# Nanobody variants against a Panacea domain-containing protein

The target is a Panacea domain-containing protein from Bacillaceae.

Target sequence: MYEALMIAFYFINRSVPNTNESVTNLKLQKLLYYAQGFYIARHPNRELLFPDTIEAWVHGPVVPNVYRHFSNYKYHDIVEQHEVNIAPEDIEVLDMVWETFRNFSGKELERITHQEEPWLNARNNLAWHQYSNTPIDPYFIADYFEREYLGGV

Starting nanobody, numbered sequentially along the chain: DVQLVESGGGLVHPGGSLRLSCAASGRTDTILAMGWFRQAPGKDREFVAAIKFLFGRTYYADSVQGRFTISRDNDKNSVYLQMNSLKPEDTAVYYCAASMLHIGVRLESKYDYWGRGTQVTVSS

Predicted structure:
């Protein structure tokens, strides 16, 4: 299990600023959401990738402590490089998430997550613009990804 | 920003086979699913087959299950529809479609990009 910020640094290291593969704070939050859900879904013991809470904000799933860490960037590309200590087997899931979503903008990922049950159920019929800090159950995310992305029974 | 080009349509006798191809170009890295739809004259466009890109799960309309096979080129954003045991009721314009979504692959409204279509005619 890793701090969500270490996983965030891994995705930031993969960023190619000023291209479609750049990472903004908005995009980073969506990558963390996908990383957590797919990690749990592919782990036999349903282990968490990170213990940090994911919340259902207006603009989709967010890890608040990571969001606040990069808030000074506003809407701009995050341009940083960090050493990370992540086991090679866990990197495979992160690379799958990156390769899947690297060319999506944060706004495109927001639109996708707005149609997914984890965000929709946590919003509980709130208007899409209505503010909410409701936690999203990471196991509900994993169950949804197993069904809808992995093609489970 | 994504263009889809179908090919491989034509005239075939009942019981014959055709292989349709769809080549995607442009911003293809944002495609999460591709599918085939068809429209016979005077009818609504209907779902035929789809494939999700992440793990290759395939989906078929009941009317084509067991006769048609959708597949994908691993190194390209191209899909194929192998159509075996063709029947006159398979006569239609076949459209390739691509989606930035992983859900609702049977639903026409979930597809963002469409080809111009290719004619398939099954006749004696």

Every structure here is a prediction, and every binding outcome is computed from those structures rather than measured.

Variant 1. Relative to the starting design, our first reference, F55R is predicted to make the interaction with the target neither stronger nor weaker. In the binder's CDR2, F55 lies against target Y149 and L150. Arginine keeps only the L150 contact, and neighbouring binder L54 loses touch with target T100. The long arginine stem can pack against a hydrophobic residue, which may be why the ring is dispensable. The reference stays as it is.

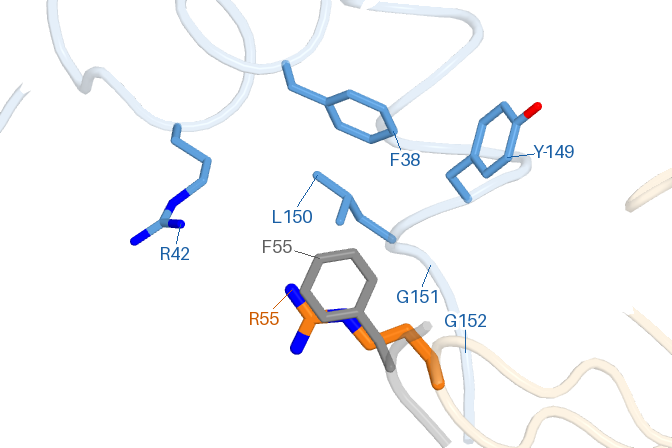
F55R near target Y149 and L150, with the old side chain in gray, the new one in orange and target residues in blue. The close-ups each come from a single predicted structure, whose polar contacts are dashed; a bond that most other predictions lack is treated as absent in the text.

Variant 2. With L32Y/H102L, the predicted association seems to deteriorate sharply. In the reference, CDR1 residue L32 rests on target F104, while CDR3 residue H102 touches target E116 and hydrogen-bonds to Y144 and Y149. The variant cannot be placed reliably on the target, so its contacts are unknown. Tyrosine adds bulk and leucine removes hydrogen-bonding groups, but we cannot divide the blame between them. Both are dropped.

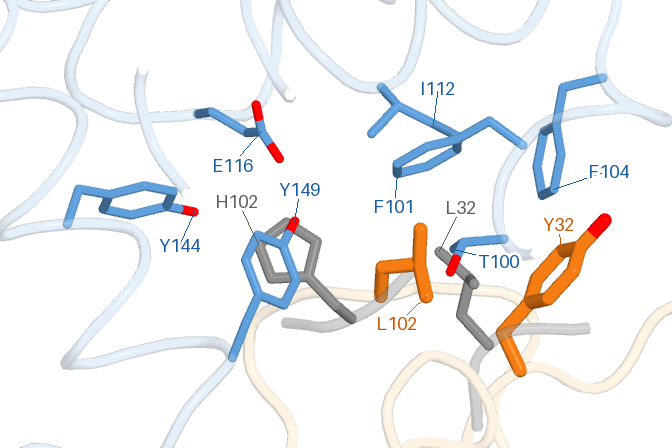
L32Y/H102L with target F104, E116, Y144 and Y149.

Variant 3. With D29N/F55R in place, modelled binding is stronger than for the reference. In CDR1, N29 still touches target N103 but lacks the hydrogen bond that aspartate made. R55 again trades away target Y149, and binder L54 again leaves target T100, but this time the arginine also hydrogen-bonds to the backbone of target L150. Since F55R alone is neutral, the gain may come from D29N or from the pairing. Removing a negative charge could suit a target surface rich in glutamates. This variant becomes the reference.

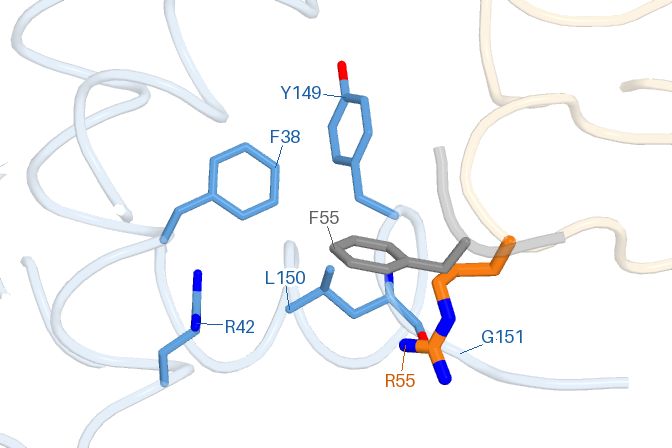
The F55R mutation with target R42, Y149 and L150.

Variant 4. The R57T variant shows reduced predicted binding. R57 in CDR2 reaches target G152, near the end of the chain, lying against it and hydrogen-bonding to its backbone. Threonine makes no lasting contact, probably because it is too short to span the gap. R57 stays.

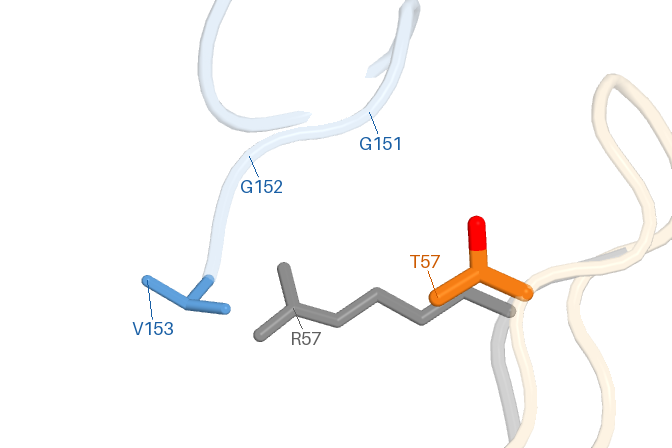
R57T with target G151, G152 and V153.

Variant 5. Relative to the reference, H102W is predicted to make the interaction much weaker. The binder's histidine sits among target E116, E148 and Y149 and hydrogen-bonds to Y144 and Y149. With tryptophan, the model finds no trustworthy placement. The larger ring system may not fit, and unlike histidine it has no nitrogen that can accept a hydrogen bond. H102 stays.

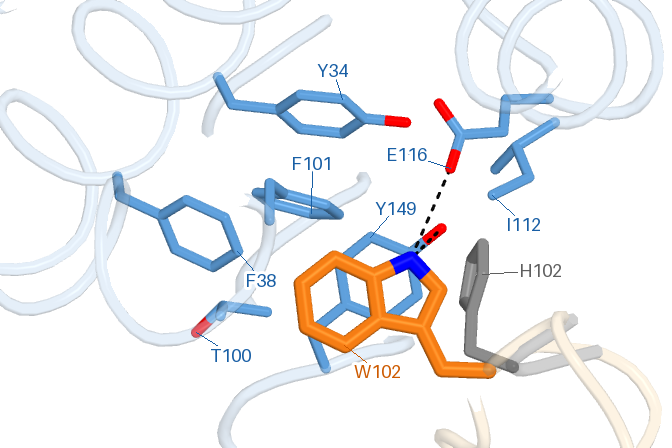
H102W with target I112, E116 and Y149.

Variant 6. With R57K, the predicted association seems to hold. Lysine still lies against target G152, although the backbone hydrogen bond is gone. Set beside R57T, this suggests that length or positive charge matters more here than that particular bond. With nothing gained, the reference keeps its arginine.

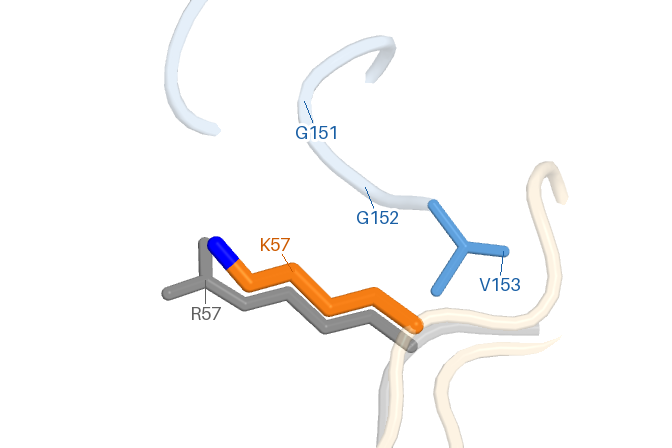
R57K with target G151, G152 and V153.

Variant 7. With T30L in place, modelled binding is far weaker than for the reference. Both side chains at this CDR1 position touch target N103 and F104, but in the variant, binder M100 loses its own contact with F104. The larger leucine may disturb how CDR1 and CDR3 share that ring, though the contacts hardly explain so large a drop. T30 stays.

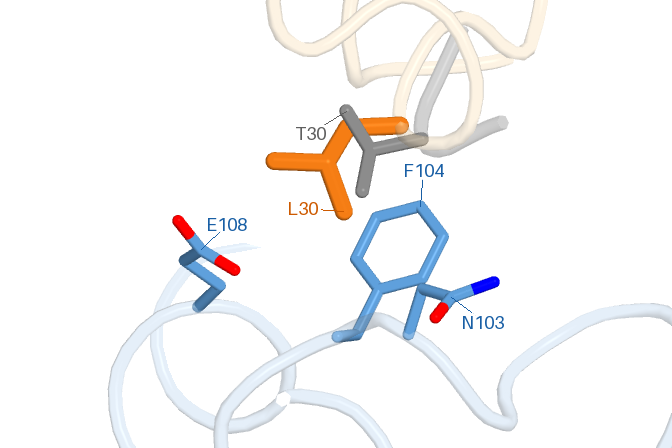
T30L with target N103, F104 and E108.

Variant 8. The T58F variant shows reduced predicted binding. T58 in CDR2 only grazes target V153, and phenylalanine finds no stable partner. Elsewhere, binder L54 gains contact with target F38, and binder R57 hydrogen-bonds to the backbone of target G151. These additions do not account for the decline, a reminder that new contacts need not mean a better design. T58 stays.

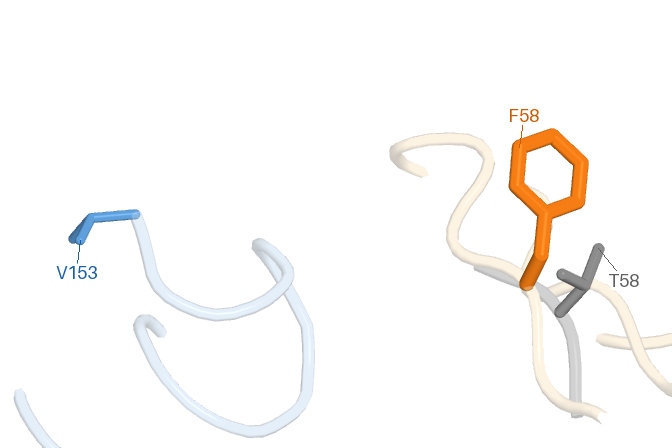
T58F with target V153.

Variant 9. Relative to the reference, G56R is predicted to make the interaction weaker. Neither residue at this CDR2 position engages the target consistently, and the only gain is between binder L101 and target R111, so the contacts offer no explanation. Glycine permits backbone angles that other residues resist, and the loop may need that freedom. G56 stays.

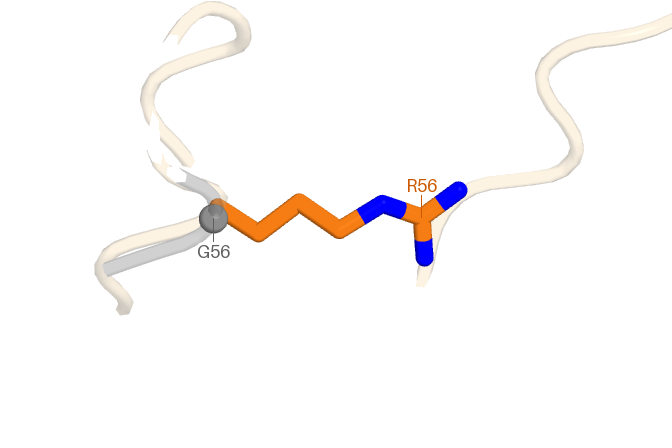
G56R, with no target residue close enough to be drawn.

Variant 10. With H102R, the predicted association seems to deteriorate severely. Arginine might look like a good partner for target E116 and E148, which the binder's histidine touches, yet the model gives no dependable arrangement for the complex. Together with H102W, this suggests a site that needs a compact polar ring, for which positive charge is no substitute. H102 stays.

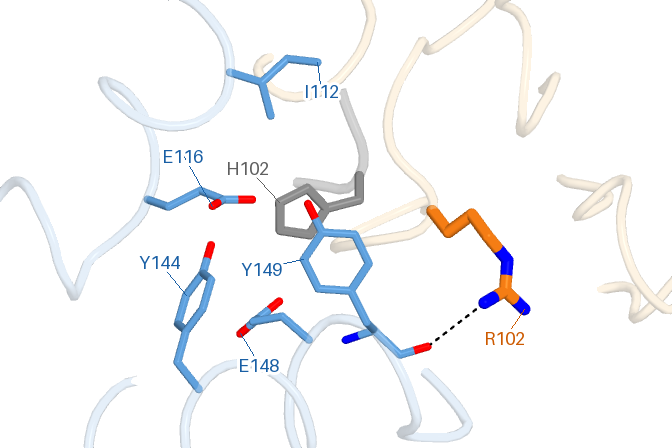
H102R with target E116, Y144, E148 and Y149.

Variant 11. With D112E in place, modelled binding is far weaker than for the reference. D112 in the binder's CDR3 forms a salt bridge with target R111. Glutamate keeps the charge and adds just one methylene group, yet the binder's position on the target becomes uncertain. The salt bridge, or the shape of the loop itself, may depend on the shorter side chain. D112 stays.

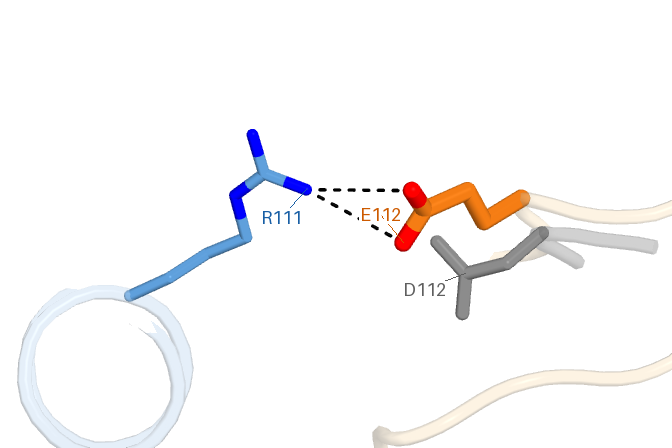
D112E with target R111.

Variant 12. The L54W variant shows reduced predicted binding. L54 in CDR2 rests on target Y149, whereas tryptophan spreads across target F38, M96, T100, Y149 and L150. This largely hydrophobic patch looks suitable for an aromatic ring, so the contact pattern does not explain the loss. Fitting so much bulk may strain the rest of the interface. L54 stays.

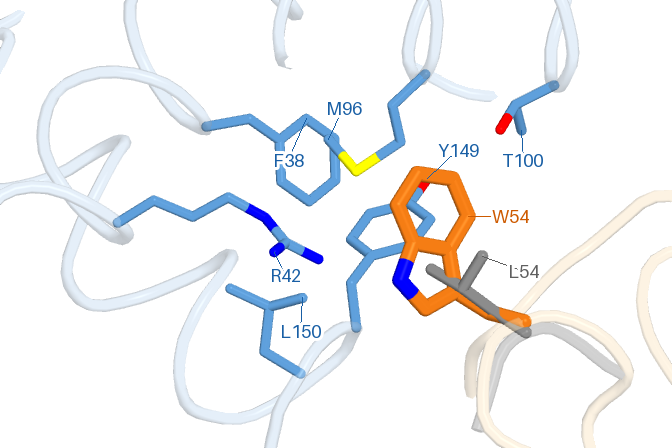
L54W with target F38, M96, T100, Y149 and L150.

Variant 13. Relative to the reference, R27Y is predicted to make the interaction much weaker. R27 in CDR1 forms a salt bridge with target E108 and a hydrogen bond to the backbone of target N103. Tyrosine gives up both, instead touching and hydrogen-bonding to target N20. A neutral contact there apparently cannot replace the charged anchor. R27 stays.

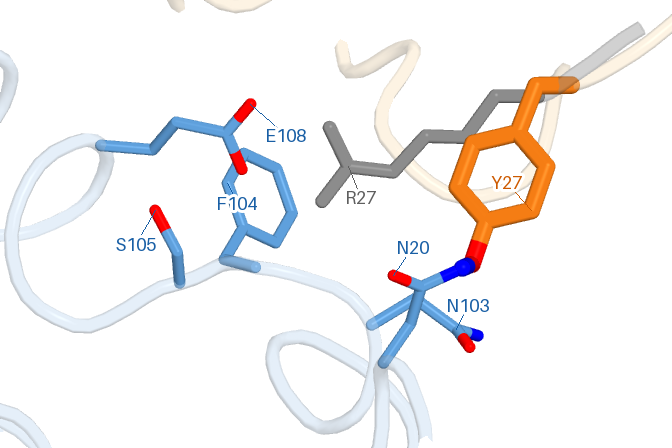
R27Y with target N20, N103 and E108.

Variant 14. With M100Q, the predicted association seems to improve. M100 in CDR3 lies against target F104 and E108. Glutamine keeps the F104 contact and hydrogen-bonds to target E108 and R111. Its amide can both donate and accept, which plausibly suits this oppositely charged pair better than methionine does. Binder H102 also adjusts: it gains a hydrogen bond to the backbone of target E148, while losing its bond to Y144 and its packing against E116 and E148. This variant becomes the reference.

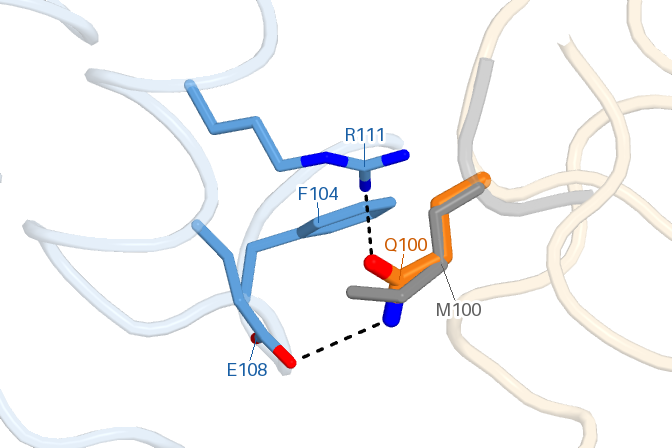
M100Q with target F104, E108 and R111.

Variant 15. With L101Y in place, modelled binding is far weaker than for the reference. L101 in CDR3 nestles against target I112 and Q115. Tyrosine keeps Q115 and hydrogen-bonds to target R111, but leaves I112. Binder Q100 loses its bond to target E108, and binder H102 exchanges the backbone of target E148 for bonds to E116 and Y149. The larger ring seems to sacrifice a hydrophobic fit and unsettle both neighbours. L101 stays.

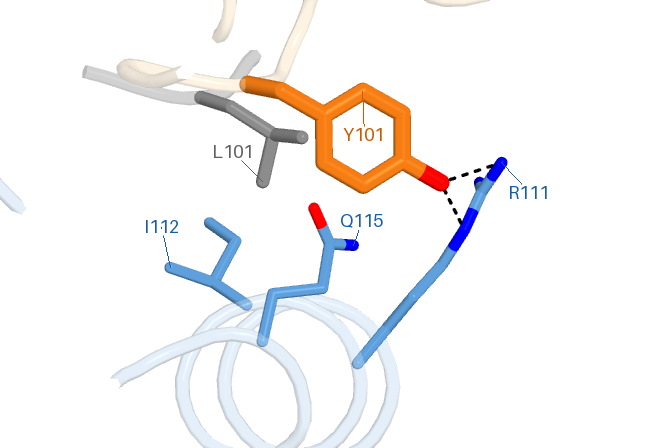
L101Y with target R111, I112 and Q115.

Variant 16. The I103S variant shows improved predicted binding. I103 in the binder's CDR3 touches target Q115 and E148. Serine retains only E148, and binder R57 no longer packs against target G152. Lost contacts do not explain a gain, but a small polar side chain may sit more comfortably beside these polar residues than a bulky hydrophobic one. This variant becomes the reference.

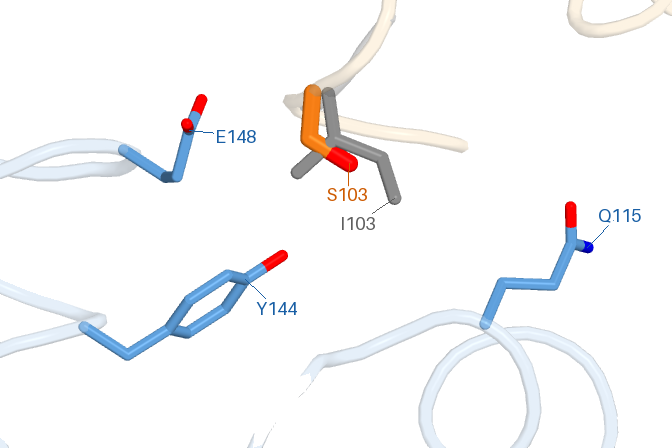
I103S with target Q115, Y144 and E148.

The best design overall carries D29N/F55R/M100Q/I103S. It is predicted to bind far better than the starting nanobody, and its interface is modelled with confidence.

Final sequence: DVQLVESGGGLVHPGGSLRLSCAASGRTNTILAMGWFRQAPGKDREFVAAIKFLRGRTYYADSVQGRFTISRDNDKNSVYLQMNSLKPEDTAVYYCAASQLHSGVRLESKYDYWGRGTQVTVSS

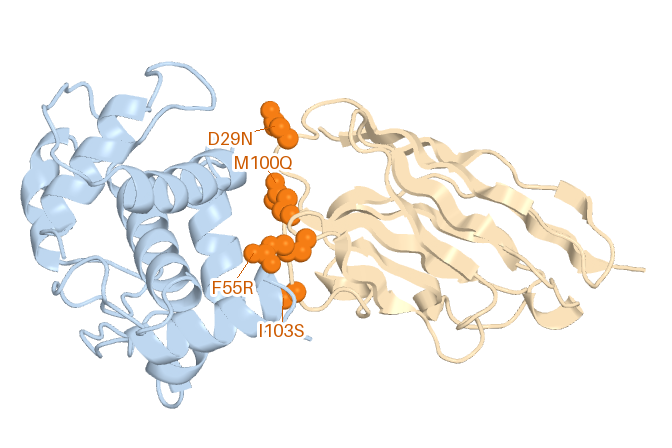
The whole final complex, with the target in pale blue, the binder in pale orange and the side chains changed by D29N/F55R/M100Q/I103S as orange spheres.

For this target, the predictions favor a binder that combines charged anchors with modestly sized packing residues. Binder R27 pairs with target E108, and binder D112 with target R111, where even glutamate is a poor substitute. Between those same target charges, an amide at binder position 100 does better than methionine. Binder T30, L32 and Q100 gather around target F104, and binder L101 covers target I112. Beside target E148 and Y149, the predictions favor histidine at binder position 102 and a small polar residue at 103. Binder K52 and K110 add polar links to target E148 and Q115, respectively, though neither is varied here.

In the binder's CDR2, the predictions favor leucine at 54 against target F38 and Y149, glycine at 56 and a long basic residue at 57, although that last contact does not persist in the final model. Arginine at 55 is accepted despite the like charge of nearby target R42, and its benefit appears only alongside N29. The main things to avoid are replacing the anchors or H102 and adding bulk at binder positions 30, 54, 58 and 101, even where a larger side chain would touch more of the target.